User: The target is a DUF4180 domain-containing protein from Maritalea.

Target sequence: MTASDQIYAVPADHPPMAKVGDFMDHIGNAGYEGKTILVLPKSAIDPTFFDLRSGLAGEVTQKLVNYHLKCAIIGDFEAEIKQSNALRDYIYECNRGDYIQFVAHEDEIKL

Starting nanobody, numbered sequentially along the chain: EVQLVESGGGVVQPGGSLRLSCVASRITFSLTLYAWYRQTPGNQRDWLATIFLGGGAVYADSVKGRFTVSRDNAKNTVYLQMNSLRPEDTALYYCRDMKSGYWGQGTLVTVSS

A model of the two together, with the target as the first chain:
Amino acid sequence: MTASDQIYAVPADHPPMAKVGDFMDHIGNAGYEGKTILVLPKSAIDPTFFDLRSGLAGEVTQKLVNYHLKCAIIGDFEAEIKQSNALRDYIYECNRGDYIQFVAHEDEIKL
Amino acid sequence: EVQLVESGGGVVQPGGSLRLSCVASRITFSLTLYAWYRQTPGNQRDWLATIFLGGGAVYADSVKGRFTVSRDNAKNTVYLQMNSLRPEDTALYYCRDMKSGYWGQGTLVTVSS
């Protein structure tokens, strides 16, 4: 169960984040506000994040580790998983870990 | 700052195996993700695999089942075990420290008969 006062939520109409710097703006703000969980809707994430060849997912994961910030990505990932074994494995590893969780709905967050 | 030294490259016949090493000078090695990439002349570096803090790894489809990444936190070393090598695996192989974004100097693997 996650207390809502610990959540820094990016709005669903936020422009898609395509560079690590875009994520860092929110990671930094969440840290400044004393928040411990960053919530990102899939609509705010550029498709390059889900192409592991880009390196973006790994870079963002490392930043979350560095800042001791947890992250939940909210959306339907079935199409992406179907087309990429590497992404399926990445999501599996993240959901088994302590830093990033991929869930369909906000009430499923277990960070 | 971090320094990365790759080694273990060489010439090998198709079907052969090599094990690459990446030694890092980072005291926070156990809290750092590492990735392997490779590059052929005239092309961008291709992502191969990323290894997480707990030792789990994800692989590009082109190498999954043939390549294995592991880490030894006591030795600050990441390994890439490459099996069933093919001529198209010929490349310069790089280790990347994901905390700094820095690359090693690379180690050359040549697969040819």

Reply: Every structure and every verdict on binding here comes from computation, not from experiment.

User: What happens when the first candidate makes the mutations Y59H and M98Y in the binder?

Reply: Predicted affinity rises, and this becomes the working design. In CDR3, M98 lies against the target's G58, E59 and Q62; Y98 keeps those contacts and reaches G55 too. Glycines leave a helix surface exposed, which may suit a flat ring. In CDR2, H59 only grazes the target's A86, as tyrosine did. Elsewhere, binder L33 gains packing against Q62, F52 reaches C94, and D61 hydrogen-bonds to the backbone of A86. Tyrosine is the likelier contributor, though the mutations arrive together.

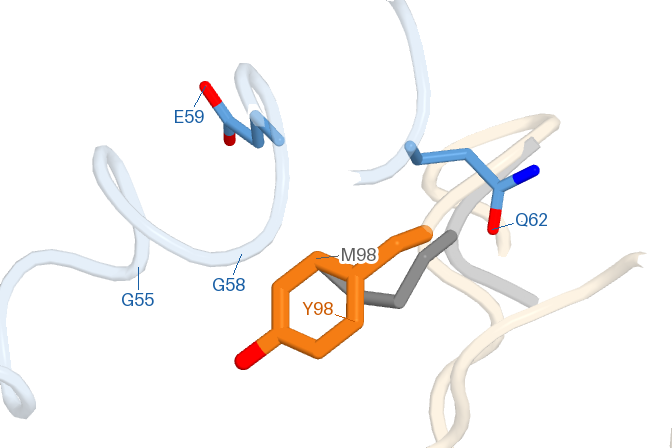
M98Y beside target G55, G58, E59 and Q62, with the old side chain gray, the new one orange and target residues blue. These views use one predicted model apiece and draw its polar contacts as dashes; a bond that most other predictions lack is treated as absent in the text.

User: What about L33N with K99H?

Reply: The modelled interface deteriorates. In CDR1, L33 rests against target T61 and Q62, and its backbone hydrogen-bonds to Q62. Asparagine keeps that bond and adds another to Q62, but loses the packing. In CDR3, H99 stays against Q62 and replaces lysine's packing on the target's N66 with a hydrogen bond. Such bonds must compete with water, so they may not repay the lost packing.

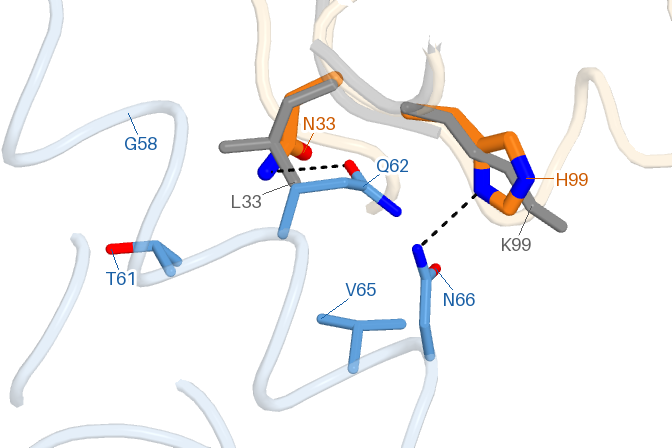
L33N and K99H with target G58, T61, Q62, V65 and N66.

User: How do G56M and A57E fare in CDR2?

Reply: This candidate ranks lower. Both original residues only brush the target's E93. M56 now lies against it, while E57 finds no steady partner and may be repelled by that acid. Binder F52 also loses E93 and C94, and V58 loses A86, so the new contact comes at the expense of established ones.

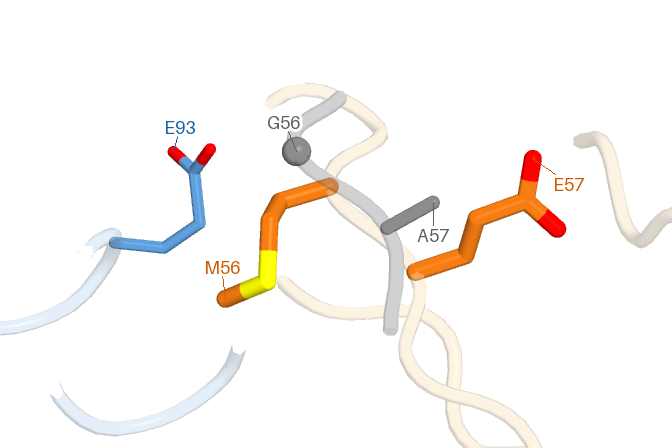
G56M and A57E near target E93.

User: And L33Y together with Y98F?

Reply: The predicted effect is strongly negative. No reliable binding arrangement emerges, so there are no new contacts to read. Phenylalanine removes only a hydroxyl at 98, whereas tyrosine puts a much larger group where leucine fits against target T61 and Q62. Crowding at 33 is a reasonable guess.

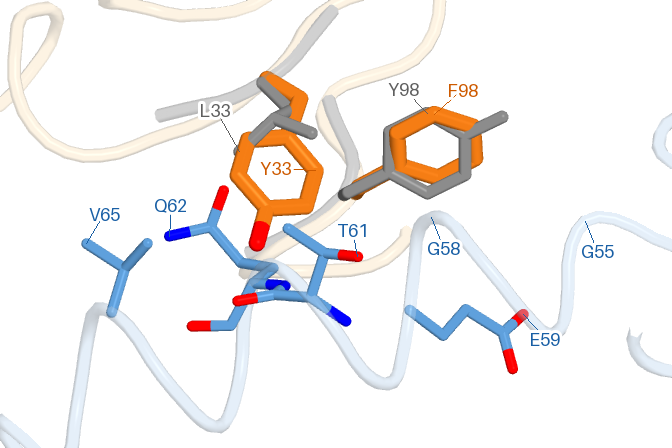
L33Y and Y98F laid onto the working design's pose, with target G55, G58, E59, T61, Q62 and V65.

User: Suppose Y98F is paired with L33R instead.

Reply: That is expected to be a much weaker binder, again without a dependable placement on the target. Arginine brings a long, charged side chain to a spot where leucine meets the uncharged T61 and Q62, and burying a charge is costly. Since both candidates carry F98, they cannot settle which position is responsible.

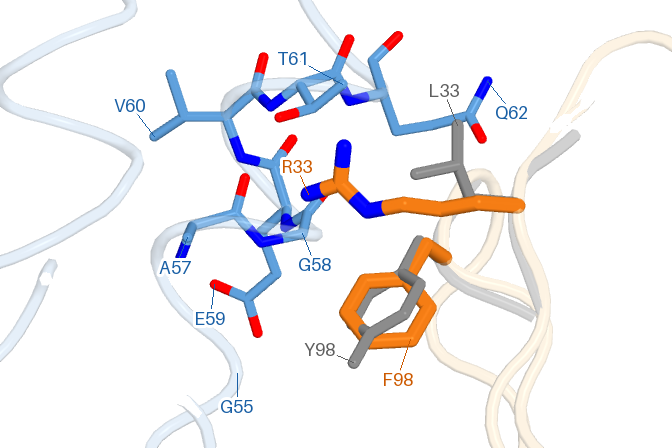
L33R and Y98F overlaid on the working design's pose, with target G55, A57, G58, E59, V60, T61 and Q62.

User: What do L31D and L33V do in CDR1?

Reply: Predicted affinity falls. Both positions keep their backbone hydrogen bonds to target Q62, but the shorter valine packs only against T61. The rest of the binder seems to resettle: F52 trades E93 and C94 for T61, L53 gains Y99, V58 gains L52, and K99 loses N66. Leucine's extra reach may help hold the earlier arrangement, though D31 could also matter.

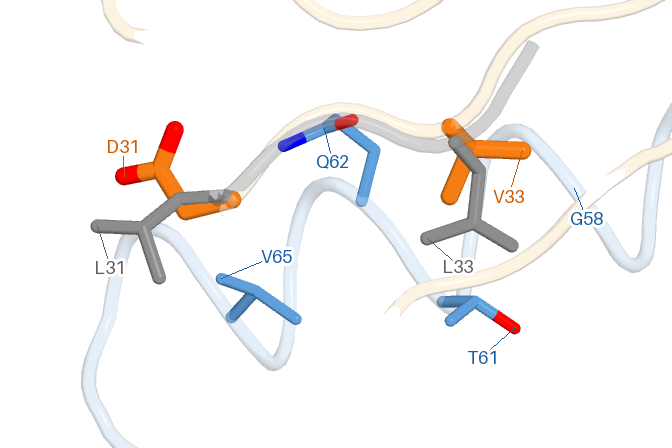
L33V and L31D with target G58, T61, Q62 and V65.

User: How about L33G with L53P?

Reply: The modelled interface deteriorates sharply. G33 retains the backbone bond to target Q62 but has no side chain to pack with. In CDR2, L53 sits against the target's V65, while proline merely skims V65 and Q62. Binder F52 loses C94 and V58 loses A86 as well. Removing both leucines probably leaves the target helix poorly covered.

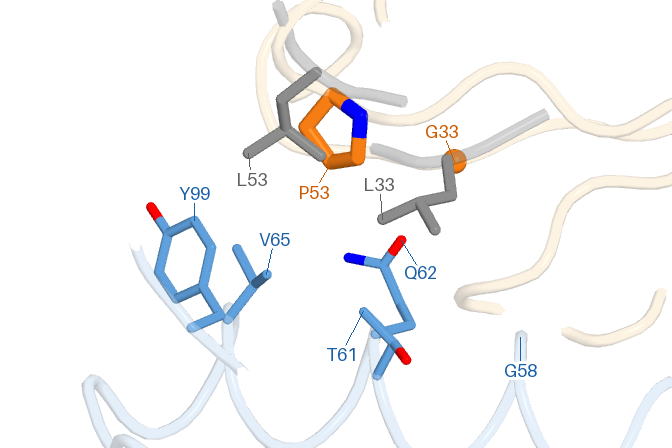
L33G and L53P with target G58, T61, Q62, V65 and Y99.

User: What comes of R96P and Y98R in CDR3?

Reply: The candidate ranks far lower, and its position on the target is uncertain. Binder R96 forms a salt bridge with target E59, which proline cannot make. Arginine at 98 might seem able to replace that charge, but it gives up the aromatic ring over G55 and G58. Proline may also distort the base of the loop.

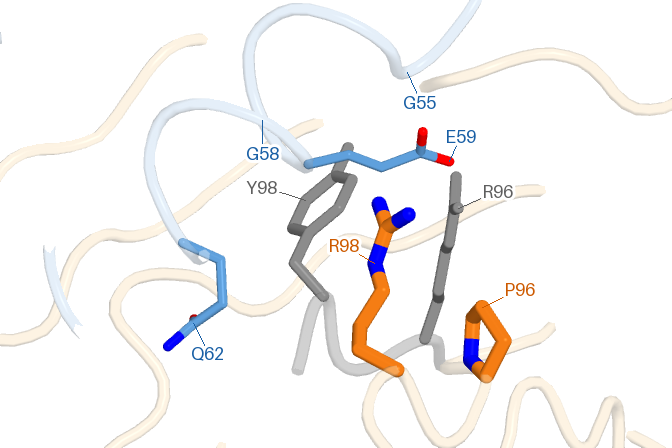
Y98R and R96P placed on the working design's pose, with target G55, G58, E59 and Q62.

User: And F52P plus V58H?

Reply: Predicted affinity drops steeply, with no trustworthy model of the complex. These CDR2 residues cover another target helix: F52 meets Y90, E93 and C94, and V58 meets A86, D89 and Y90. Proline removes the aromatic ring, and histidine is larger and more polar than valine. Either could spoil the packing around Y90.

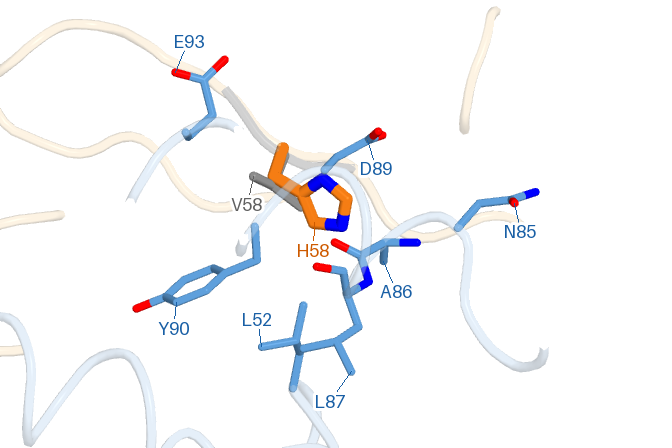
V58H laid onto the working design's pose, with target L52, N85, A86, L87, D89, Y90 and E93.

User: What if L33Y comes with G56A?

Reply: A much weaker binder is expected, and no convincing docked arrangement appears. Alanine adds just a methyl at a position that hardly meets target E93, although glycine may permit a turn that other residues resist. Tyrosine at 33 has now fared badly with different partners, strengthening the suspicion that it fits poorly beside target T61 and Q62.

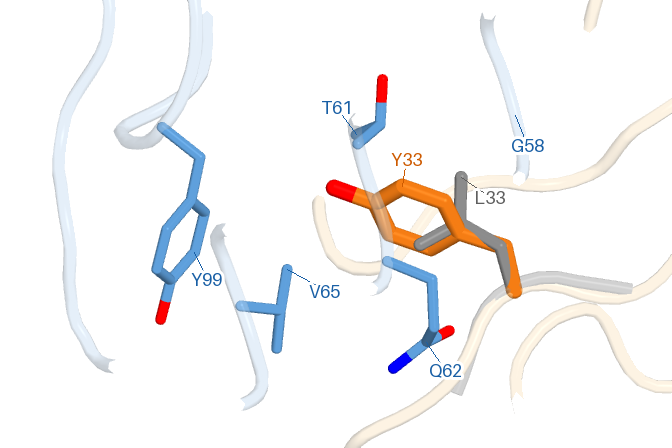
L33Y overlaid on the working design's pose, with target G58, T61, Q62, V65 and Y99.

User: How does F52P do alongside G56L?

Reply: The predicted effect is heavily negative, and the binding mode is unresolved. The ring against target Y90, E93 and C94 is gone again, and leucine near E93 does not make up for it. Introducing proline while removing glycine also restricts the backbone, which could reshape CDR2.

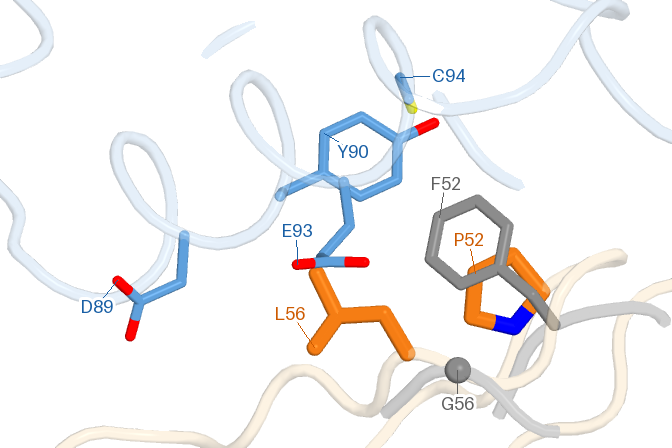
F52P and G56L with target D89, Y90, E93 and C94.

User: What about Y98V and K99F?

Reply: This pair ranks much lower, with no reliable fit to inspect. Valine is probably too short to span target G55, G58, E59 and Q62 as tyrosine does. Phenylalanine replaces a flexible lysine lying against the polar Q62 and N66. An aromatic ring one position along is apparently no substitute.

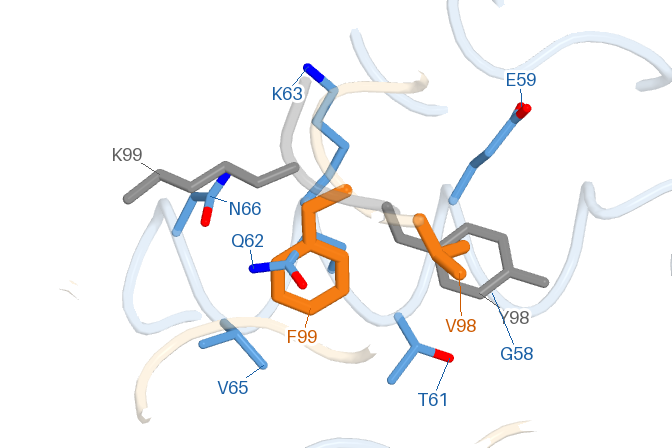
K99F and Y98V placed on the working design's pose, with target G58, E59, T61, Q62, K63, V65 and N66.

User: And T32L with L33Y in CDR1?

Reply: The modelled interface worsens greatly, leaving the binder's placement in doubt. T32 makes only glancing contact with target Q62, so a larger residue might have room there. But every candidate carrying Y33 has lost its defined pose, so this says little about leucine at 32.

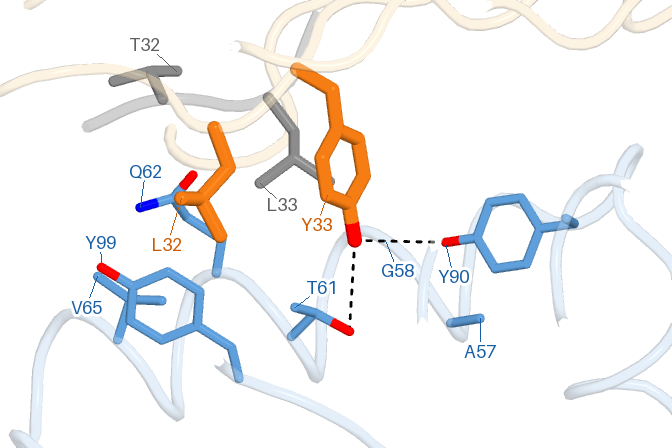
L33Y and T32L with target A57, G58, T61, Q62, V65, Y90 and Y99.

User: What happens with G56S and Y98M?

Reply: Predicted affinity declines. S56 gains a hydrogen bond to target E93, but the restored methionine touches only G58 and E59, giving up G55 and Q62. Binder L33 also loses its packing against Q62. This undoes some gains of the first candidate while H59 remains, which supports a role for the ring at 98, though serine may share in the loss.

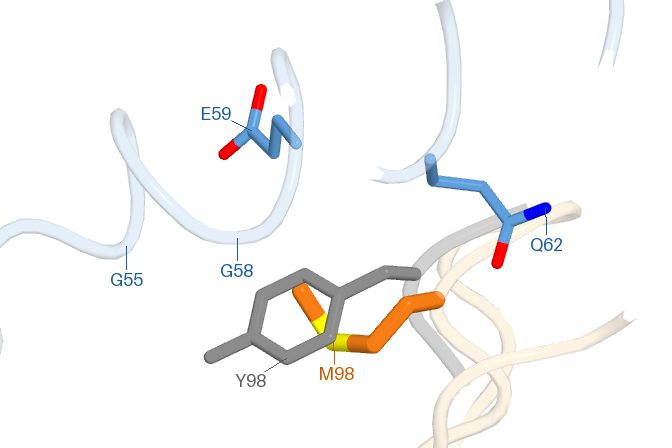
Y98M with target G55, G58, E59 and Q62.

User: How do G56N and A57K compare?

Reply: They are expected to give a weaker binder. N56 settles against target E93, but K57 only brushes it and forms no salt bridge, despite the opposite charge. Binder F52 loses E93 and C94, and K99 loses N66. As with methionine, a side chain at 56 packing against E93 may displace F52.

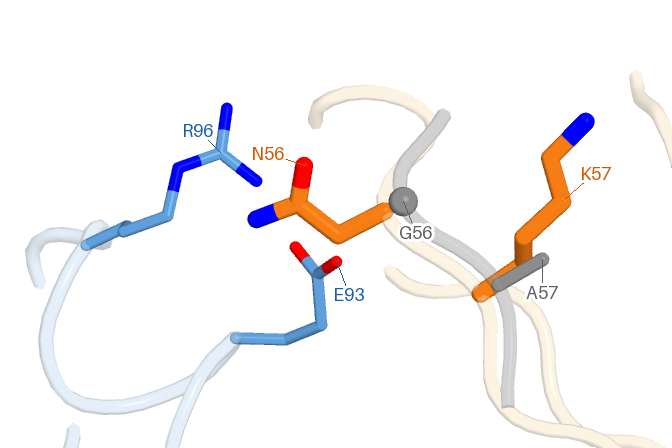
G56N and A57K with target E93 and R96.

User: What about L33T with F52R?

Reply: The predicted effect is severely negative, and no credible complex is modelled. Threonine shortens the side chain facing target T61 and Q62 and makes it more polar. Arginine could in principle pair with E93, but it sacrifices phenylalanine's nonpolar contact with Y90 and C94. Packing probably suffers on both helices at once.

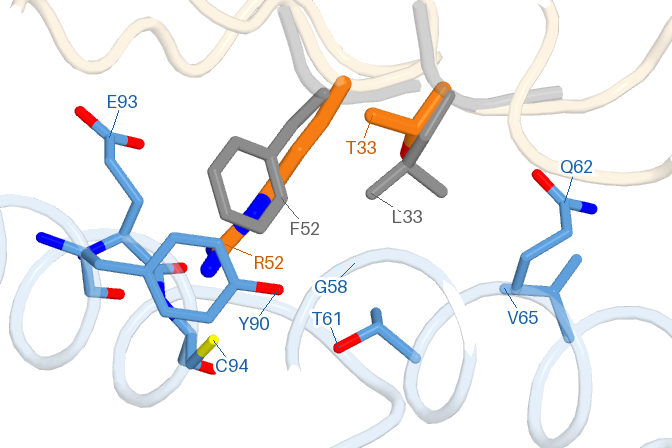
F52R and L33T laid onto the working design's pose, with target G58, T61, Q62, V65, Y90, E93 and C94.

User: And T32I with Y98F?

Reply: The modelled interface improves, and this becomes the working design. Where T32 scarcely reached target Q62, I32 packs against Q62, V65 and Y99, and its backbone hydrogen-bonds to Q62. Isoleucine keeps threonine's branched shape while offering more nonpolar surface. F98 still covers G55, G58 and E59, though no longer Q62. The new contacts suggest that I32 drives the gain, but it is not tested alone. F98 is tolerated here, which points toward position 33 in the earlier losses with Y98F.

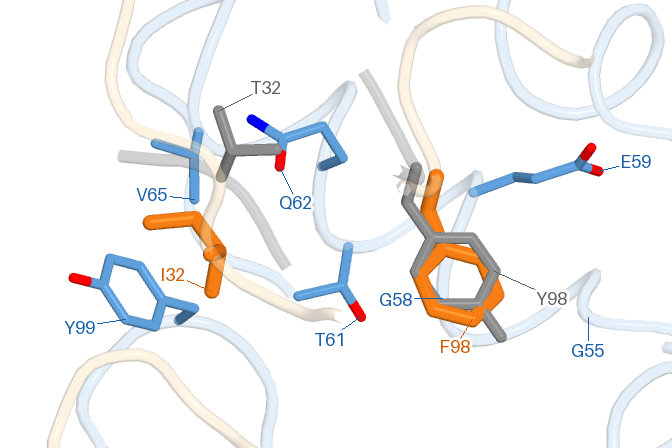
Y98F and T32I with target G55, G58, E59, T61, Q62, V65 and Y99.

User: From there, what do A57F and F98T do?

Reply: Predicted affinity falls sharply, with no well-defined pose. Threonine is small and polar, and is unlikely to cover target G55, G58 and E59 as the ring does. F57 adds bulk in CDR2, where alanine only grazes E93. The loss fits a preference for an aromatic at 98, though either mutation could contribute.

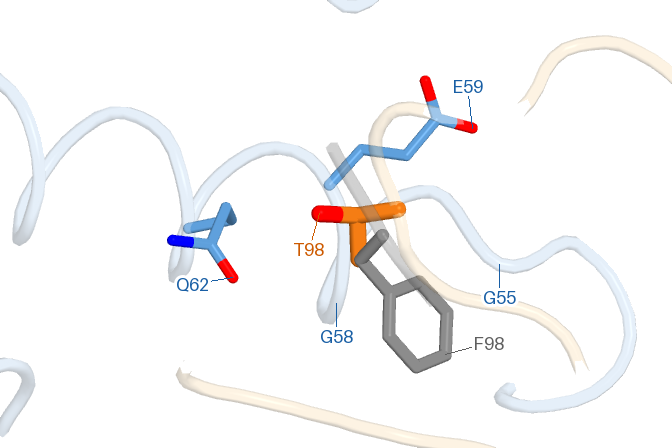
F98T overlaid on the working design's pose, with target G55, G58, E59 and Q62.

User: Which design is best overall, and what does this target want from a binder?

Reply: The best carries T32I, Y59H and M98F relative to the start. It is expected to be a much stronger binder than the starting nanobody, and its predicted interface is moderately confident.

Final sequence: EVQLVESGGGVVQPGGSLRLSCVASRITFSLILYAWYRQTPGNQRDWLATIFLGGGAVHADSVKGRFTVSRDNAKNTVYLQMNSLRPEDTALYYCRDFKSGYWGQGTLVTVSS

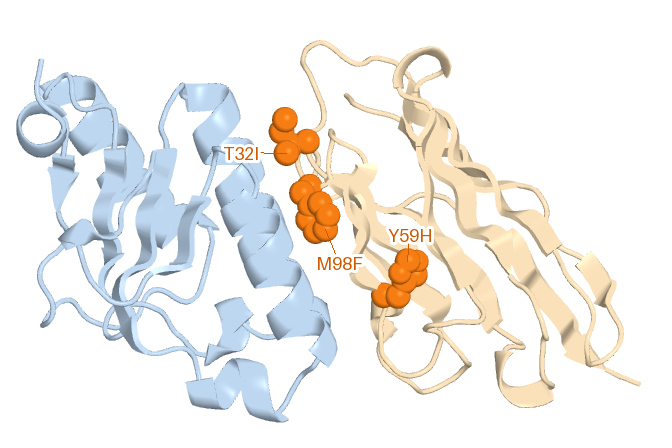
The whole final complex, with the target pale blue, the binder pale orange and side chains that differ from the start as orange spheres.

The predictions favor close, largely nonpolar packing on two target helices. On one, they favor an aromatic at binder position 98 over G55, G58 and E59, leucine at 33 against G58 and T61, and isoleucine at 32 against Q62, V65 and nearby Y99. CDR1 backbone hydrogen bonds hold Q62, and binder R96 pairs with E59.

On the other helix, they favor keeping F52 and V58 around the target's Y90. The binder's framework adds contacts that no candidate varies: Y37 and W47 meet target L52 and R53, T50 meets Y90, and K64 pairs with D89, although it sits near the like-charged R88.

Candidates rank lower when they replace L33, F52 or the ring at 98, introduce proline at 52, 53 or 96, or enlarge G56 or A57. All mutations come in pairs, so these individual preferences are inferences. Overall, the predictions favor adding nonpolar contact where there is room, and disfavor trading established packing for a hydrogen bond or a charge.